The target, a YafQ family toxin from a bacterial type II toxin-antitoxin system, has this sequence: MLTPEKSTQFKRDQRKAEKQGKDFAKLRDVIKLLLEEKPLPQKCVDHLLSGNWKGYRDCHIENDWVLIYKIDKSQKVLLLQRLGSHAELFG

The starting binder is a nanobody with this sequence: QLQLQESGPGLVKPSETLSLTCTVSGGSVSDLFYIWGWIRQPPGKGLEWIGHIYNGRFTYYEPSLENRVTISVDTSKNQFSLKLSSVTAADTAVYYCAREDLFTPTEHRGQGTLVTVSS

Backbone model:
């Protein structure tokens, strides 16, 4: 079981997603699996990032709705870093 | 009806331990959908995050306070608490307890309680 931590930008991303009408139940389902250290479903396309995001992972909550996160195994922390569309996060 | 109410002494002497309790009604401190935290606002300054507790035992604290802070939960009383040791005048602030929804941007804070560190 990991401990969750939300970055300042993730909190802003959540407010934006709320205004966009995103389904937070889908986000909850993904975060719950990550906290329990369980594998994500294939449809999430969970993968490591590179470059400026080295050490972070990308998974899809749904089409063009992406969670960027990091797991610090030594502290047992799930860092929720960003939430948004591909263009918003990588454009 | 969620209510968060801070309680504890309003005056603490330097070098002693500041101790506050947050009583939760209309919700449960055991609910894994929430993070339970403490925030403070020193006079004339912005809000400062102190730390939080998840699942009754997993804590994360502001690094500059880490060696003086303890946050804990009492599930039988539906409360969580803050202890801040070795206080100085710099710790004078309005202290708020808070519940943050892990999955949505929703946050609830209590009314706040002023704690003054003075001889």
């Amino acid at each position: 079981m990991l401990t969750p931590e939300k970055s300042t930008q993730f909190k802003r991303d959540q407010r934006k997603a709320e205004k966009q009408g995103k389904d937070f139940a889908k986000l909850r389902d993904v975060i719950k699996l990550l906290l329990e250290e369980k594998p994500l479903p294939q449809k999430c396309v969970d993968h490591l990032l590179s470059g400026n995001w080295k050490g972070y992972r990308d998974c899809h909550i749904e089409n063009d709705w992406v969670l960027i996160y990091k797991i610090d195994k030594s502290q047992k922390v799930l860092l929720l870093q960003r939430l948004g569309s591909h263009a918003e996060l990588f454009g | 009806q969620l209510q968060l109410q801070e309680s504890g002494p309003g005056l603490v002497k330097p070098s002693e331990t500041l101790s506050l309790t947050c009583t939760v009604s209309g919700g449960s401190v055991s609910d894994l959908f929430y993070i339970w935290g403490w925030i403070r606002q020193p006079p004339g300054k912005g809000l400062e995050w102190i730390g939080h507790i998840y699942n009754g035992r997993f804590t994360y604290y502001e690094p500059s306070l880490e060696n003086r802070v303890t946050i804990s939960v009492d599930t039988s009383k539906n409360q969580f608490s803050l202890k801040l040791s070795s206080v100085t005048a710099a710790d004078t602030a309005v202290y708020y307890c808070a519940r943050e929804d892990l999955f949505t941007p929703t946050e609830h804070r209590g009314q706040g309680t002023l704690v003054t560190v003075s001889s």

The site has two parts. A target strand carrying T3, P4, E5 and K6 meets the nanobody's CDR2 loop and the beginning of CDR3. Beside it, target helices present K11, Q14, R15, E18, F24, R28 and I31, mostly to CDR3, with CDR1 at the edge.

Each mutant is compared with the baseline, the best design up to that point. Every gain, loss and neutral effect described here, like every structure, is computed rather than measured.

The first mutant combines T104L and P105Y in CDR3. Binder T104 makes a backbone hydrogen bond to target K6 and rests on F24, while binder P105 sits among target Q14, R15, E18 and F24. The pair is predicted to be harmful, and the mutant cannot be placed reliably on the target. The larger side chains may not fit, and losing proline may loosen the loop.

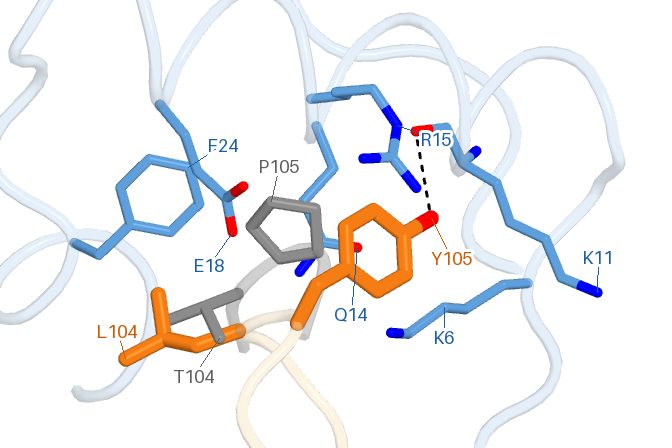
T104L and P105Y are shown with old side chains in gray, new ones in orange and target residues, including K6, Q14, E18 and F24, in blue. The close-ups each come from a single predicted structure, whose polar contacts are dashed; the text counts only contacts that most of the models share.

E100R and D101G alter the other end of CDR3. Binder E100 forms salt bridges with target K6 and K11, and the backbone of binder D101 hydrogen-bonds to that same K6. This mutant is computed to be unfavorable, with no dependable binding geometry. Arginine would put a positive charge against the lysines, a plausible cause, although the flexibility of glycine could also contribute.

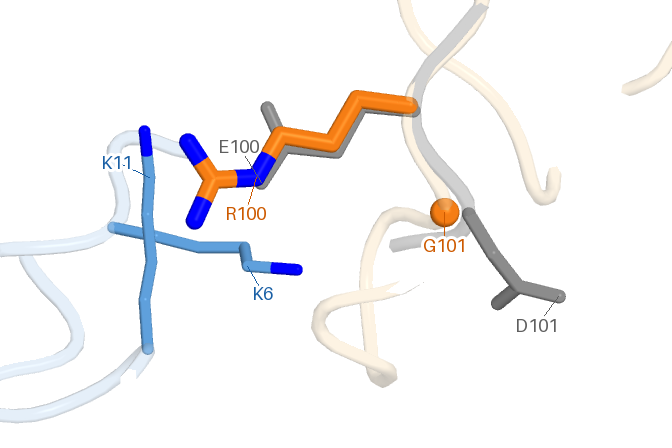
E100R and D101G are overlaid on the baseline pose beside target K6 and K11.

In CDR2, Y54I replaces a tyrosine that lies against target T3 and P4. The substitution is predicted to be harmless but brings no clear gain, so the baseline stays. Isoleucine touches the same residues, while binder F33 picks up target L35 and binder F103 picks up target K32. The tyrosine's ring and hydroxyl appear dispensable here.

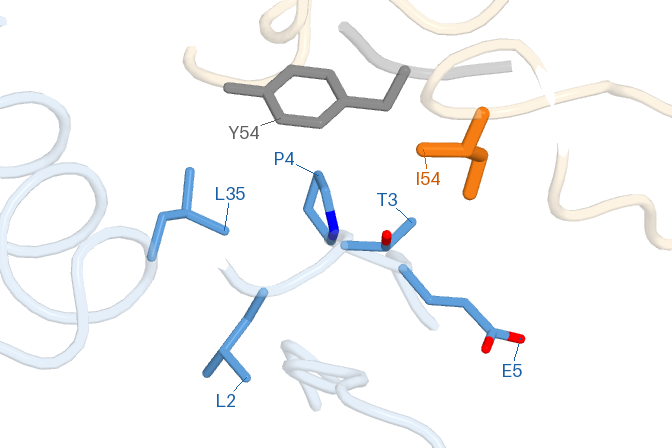
Y54I is shown near target T3, P4 and E5.

Y54A and L102G shorten that same tyrosine together with a CDR3 leucine, both of which touch target P4. The combination is computed to be unfavorable, and its position on the target is uncertain. Stripping nonpolar surface from around the proline ring is a likely reason, though the two effects cannot be separated.

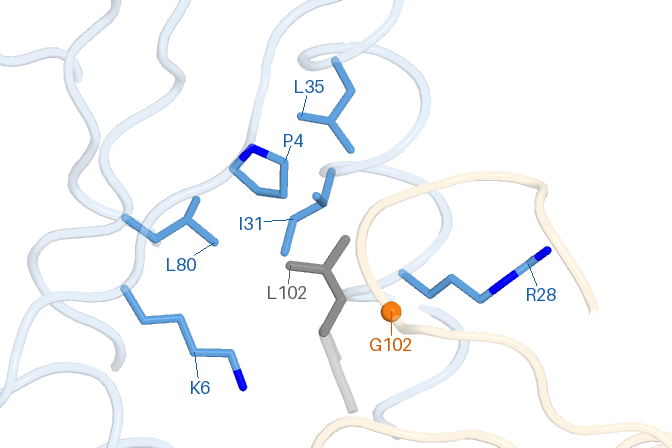
L102G is shown among target P4, K6, I31, L35 and L80.

L102D changes only the leucine that meets target P4. It is predicted to be harmful, again without a well-defined complex. Aspartate is close to leucine in size but charged, and the nearby target surface, including I31, L35 and L80, is largely hydrophobic. Burying a carboxylate there probably costs more than it returns.

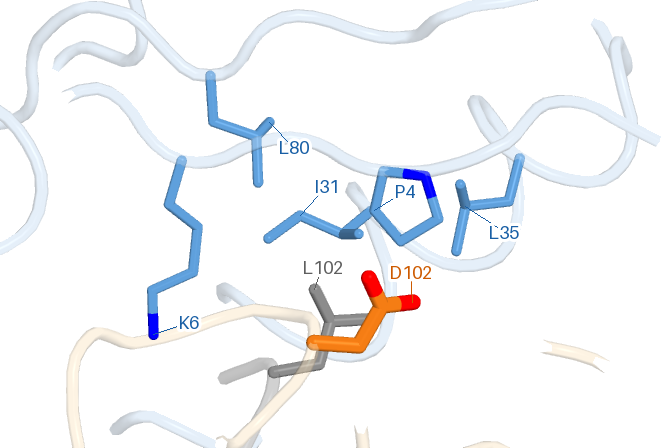
L102D is overlaid on the baseline pose near target P4, I31, L35 and L80.

The next mutant pairs F33Y in CDR1 with Y54I. Binder F33 leans on target R28, and binder Y54 on target T3 and P4. Together they are computed to be favorable, and both enter the baseline. Binder Y33 now meets target K32, as does binder F103, and binder I54 touches target E5 as well as T3 and P4. Since Y54I alone is neutral, F33Y seems to make the difference in this background. A ring with a polar tip may suit lysine, whose hydrocarbon stem ends in a charge.

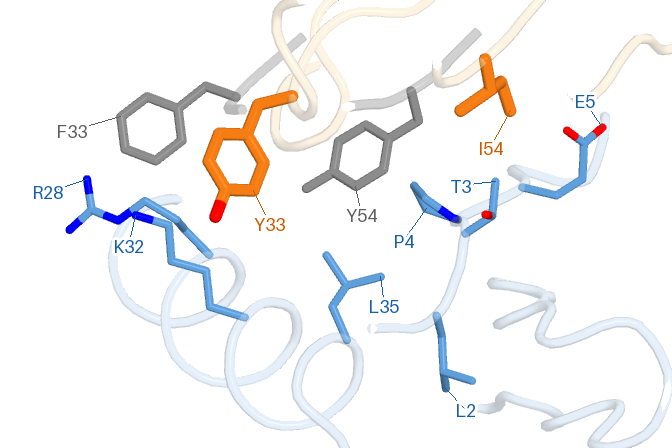
F33Y and Y54I are shown with target T3, P4, E5, R28 and K32.

F103I replaces a CDR3 ring that lies across target R28, I31 and K32, at a position whose backbone hydrogen-bonds to target Q14. The substitution is predicted to be helpful and is carried forward. Isoleucine keeps the hydrogen bond and the contacts with R28 and I31, but trades K32 for target F24 and L27. Binder Y33 also loses target K32. The branched side chain may settle more readily toward the hydrophobic residues in this version of the complex.

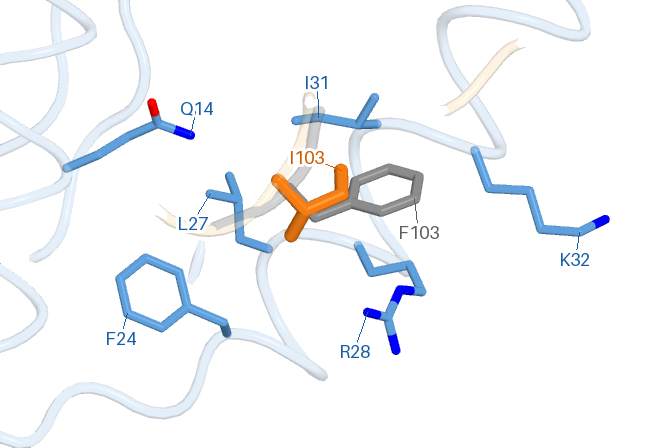
F103I is shown against target F24, L27, R28, I31 and K32.

P105A trims the proline nestled among target Q14, R15, E18 and F24. This is computed to be strongly unfavorable, and no trustworthy pose emerges. Proline both supplies packing surface and restricts the backbone, so alanine may sacrifice contact and loop shape at once. That reading also fits the earlier mutant containing P105Y.

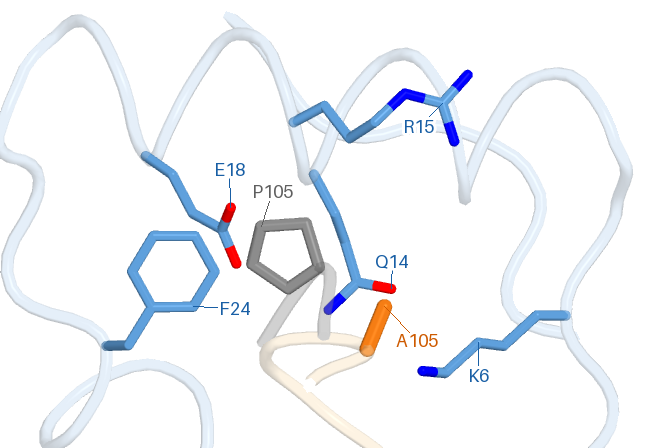
P105A is shown beside target Q14, R15, E18 and F24.

I54L comes next, together with the reversal I103F. Binder I54 touches target T3, P4 and E5, and binder I103 touches target F24, L27, R28 and I31. The mutant is predicted to be harmful. Leucine retains only P4, and binder H52 loses a hydrogen bond to target E5. Phenylalanine returns from F24 and L27 to target K32, which binder Y33 also regains, and binder L102 adds a backbone hydrogen bond to target K6. Thinner contact with the strand may matter, but undoing F103I could be enough to explain the result.

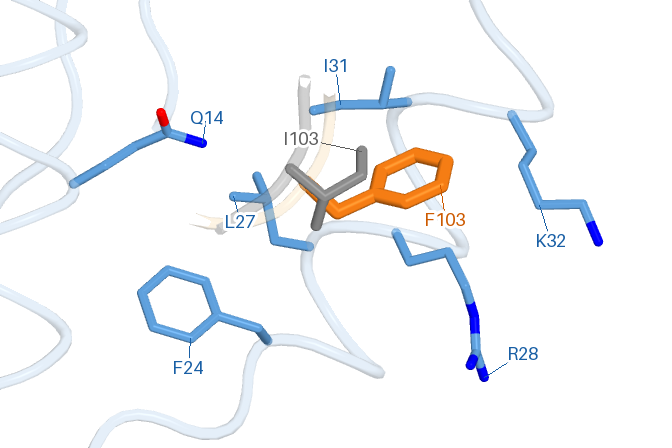
I103F is shown with target Q14, F24, L27, R28, I31 and K32.

D31E lengthens an acidic CDR1 residue that has no persistent contact with the target. It is computed to be unfavorable. Glutamate finds no lasting partner either, yet the hydrogen bond between binder H52 and target E5 disappears. The effect may be indirect, as local contacts do not explain it.

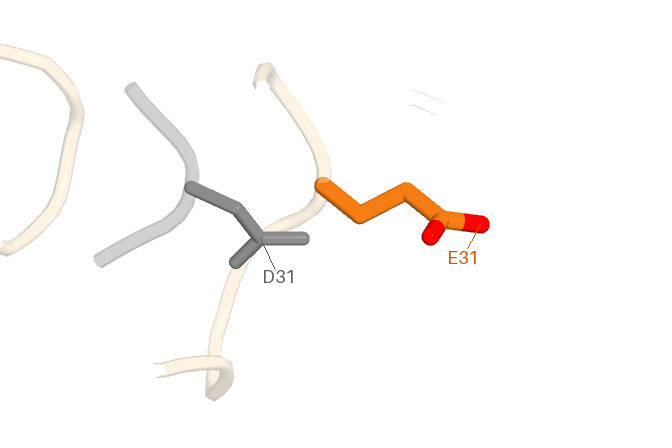
D31E is shown with no target residue near enough to draw.

I54M puts a longer, unbranched side chain where isoleucine meets target T3, P4 and E5. The change is predicted to be harmful. Methionine keeps P4 and E5 but lets go of T3. Binder H52 loses its hydrogen bond to target E5, and binder E100 its packing against target K6. With these neighbors, methionine seems to seat the binder less well along the strand.

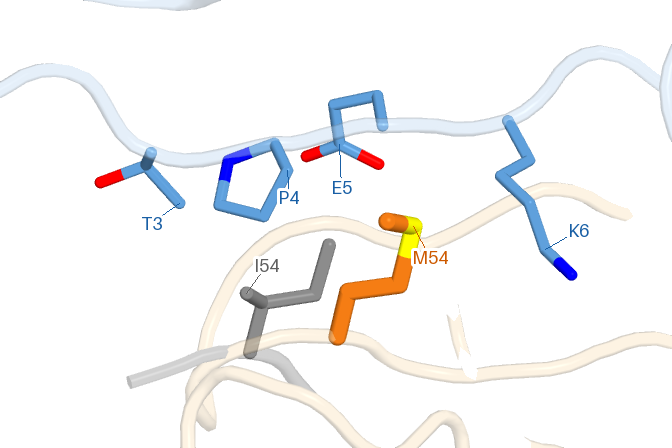
I54M is shown along target T3, P4, E5 and K6.

Another mutant combines I54M with I35L in CDR1. In the baseline, binder I35 touches target K6, and binder I54 covers target T3 through E5. The pair is computed to be favorable and becomes the baseline. Binder L35 only grazes target P4, while binder M54 spans target P4 and the target's own L35. Binder H52 shifts its hydrogen bond from target E5 to the backbone of P4. Binder F58 gains target M1 as binder L32 loses it, and binder Y60 reaches target V77.

Because I54M alone is unfavorable, I35L evidently changes the balance, perhaps by letting CDR2 settle differently on the strand. A residue can matter while making little contact itself.

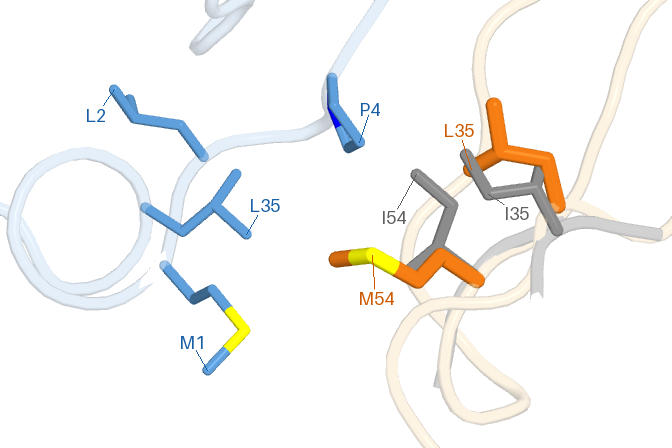
I35L and I54M are shown near target M1, L2, P4 and L35, with the previous binder overlaid on the new pose.

Y33G and I103F are then applied together. Binder Y33 by now rests on target K32 and L35, and binder I103 still contacts target F24, L27, R28 and I31. This combination is predicted to be harmful. Glycine makes no stable contact, and phenylalanine again exchanges F24 and L27 for K32. Binder F58 loses target T3 and binder L102 loses target I31, although binder L35, M54 and Y60 gain contacts near the target's N terminus. Removing the tyrosine ring may leave that edge of the interface unsupported.

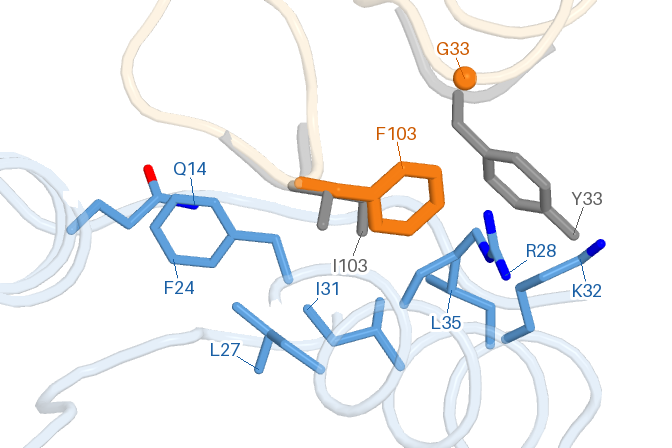
Y33G and I103F are shown with target F24, R28, I31, K32 and L35.

I103F by itself replaces the same isoleucine, next to target F24, L27, R28 and I31, and leaves binder Y33 in place. It is computed to be strongly favorable and joins the baseline. The ring lies across target R28, I31 and K32, the backbone bond to target Q14 persists, and binder T104 regains its backbone hydrogen bond to target K6.

The previous mutant differs only by Y33G, which identifies glycine as its liability. The preference at binder position 103 has also flipped since I35L and I54M arrived, possibly because the adjusted interface accommodates the ring while aligning the CDR3 backbone with target K6.

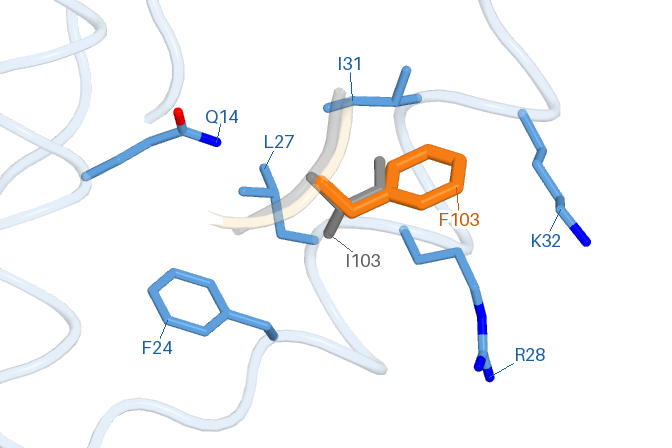
I103F is shown among target Q14, F24, L27, R28, I31 and K32.

F58N and L102N put amides at two hydrophobic positions. Binder F58 covers target M1 and T3, while binder L102 contacts target P4, K6 and I31 and makes a backbone hydrogen bond to Q14. The pair is predicted to be very harmful, leaving no convincing placement on the target. Lost nonpolar packing is the likely cause, in keeping with L102D, though neither substitution can be blamed individually.

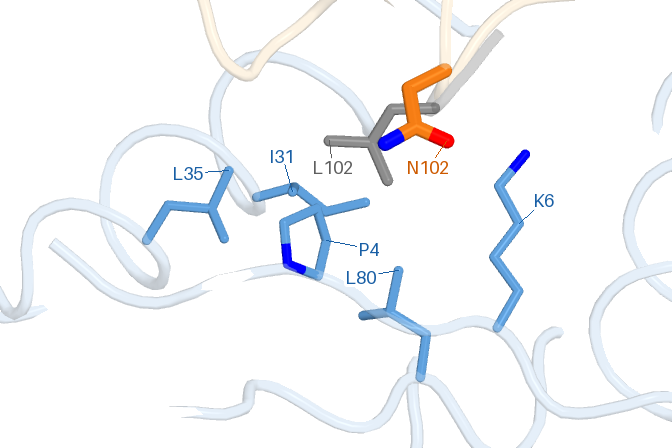
L102N is shown near target P4, K6, I31, L35 and L80.

Y33F and M54F change the tyrosine lying on target K32 and L35 and the methionine lying on target P4. The result is computed to be strongly unfavorable. Yet binder F33 keeps the tyrosine's partners, and binder F54 touches target P4 and L35, so the contacts do not explain the drop. The missing hydroxyl, a rigid ring in place of flexible methionine, or both may be responsible.

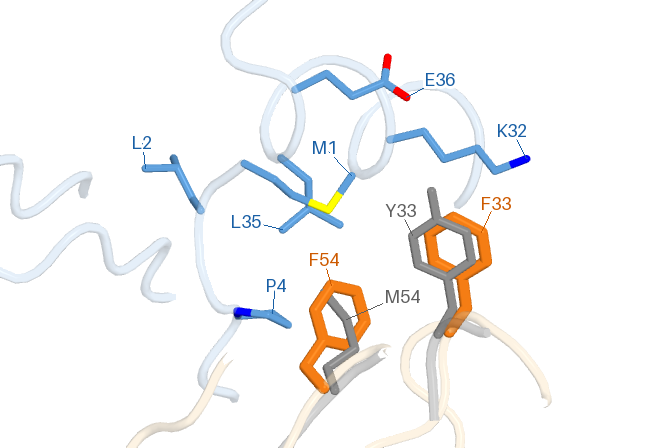
Y33F and M54F are shown with target M1, P4, K32, L35 and E36.

H52N replaces the CDR2 histidine that hydrogen-bonds to the backbone of target P4 and lies against E5. It is predicted to be harmful. Asparagine holds neither interaction. Although it can form hydrogen bonds, it is probably too small to reproduce the reach and surface of the histidine ring.

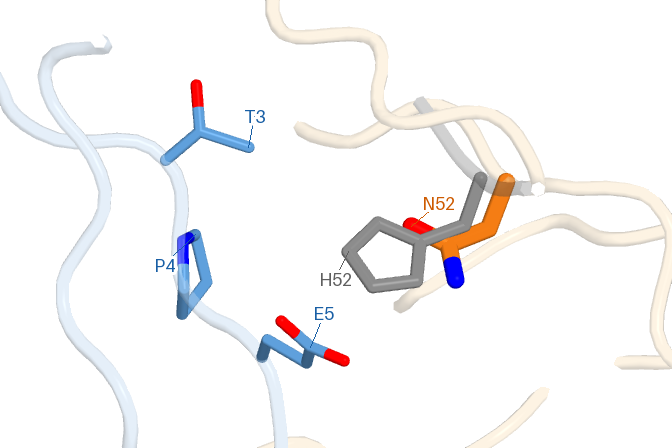
H52N is shown beside target T3, P4 and E5.

The best design overall carries F33Y, I35L and Y54M, with binder position 103 back at its original phenylalanine. Together these substitutions are computed to be strongly favorable relative to the start, and the interface is modelled with confidence. Its sequence is: QLQLQESGPGLVKPSETLSLTCTVSGGSVSDLYYLWGWIRQPPGKGLEWIGHIMNGRFTYYEPSLENRVTISVDTSKNQFSLKLSSVTAADTAVYYCAREDLFTPTEHRGQGTLVTVSS

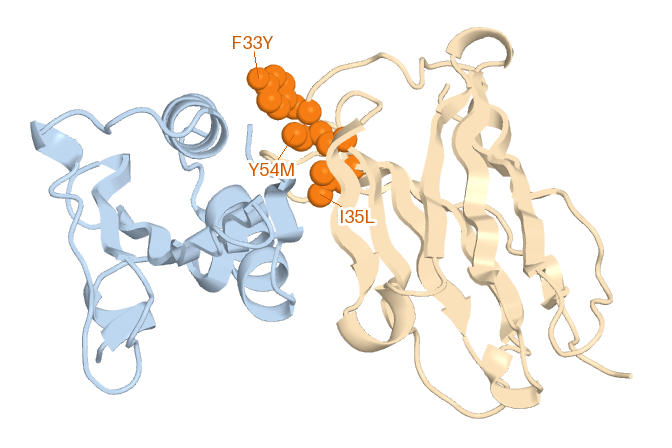
The whole final complex is shown with the target in pale blue, the binder in pale orange and the side chains that differ from the start as orange spheres.

Against this target, the predictions favor a CDR3 that joins charge complementarity to hydrophobic packing. On the binder, that means acidic E100 facing target K6 and K11, nonpolar L102 between target P4 and I31, and P105 against the target surface around Q14 and F24. The backbone of binder residues 101 to 104 supplies hydrogen bonds to target K6 and Q14. Binder position 103 suits a hydrophobic side chain, with phenylalanine preferred once binder L35 and M54 are present.

Around that core, the predictions favor binder Y33 on target K32 and L35, and binder H52 at the backbone of target P4. Binder F58, Y60 and the framework residue W49 line the target's N-terminal stretch with aromatic rings, and methionine at binder position 54 is favored when paired with leucine at 35. The changes to avoid are a charge at 102, loss of the proline at 105, glycine at 33, asparagine at 52 and glutamate at 31. Paired substitutions also argue, less directly, against a positive charge at 100, extra bulk at 104 and 105, and small polar residues at 58 and 102.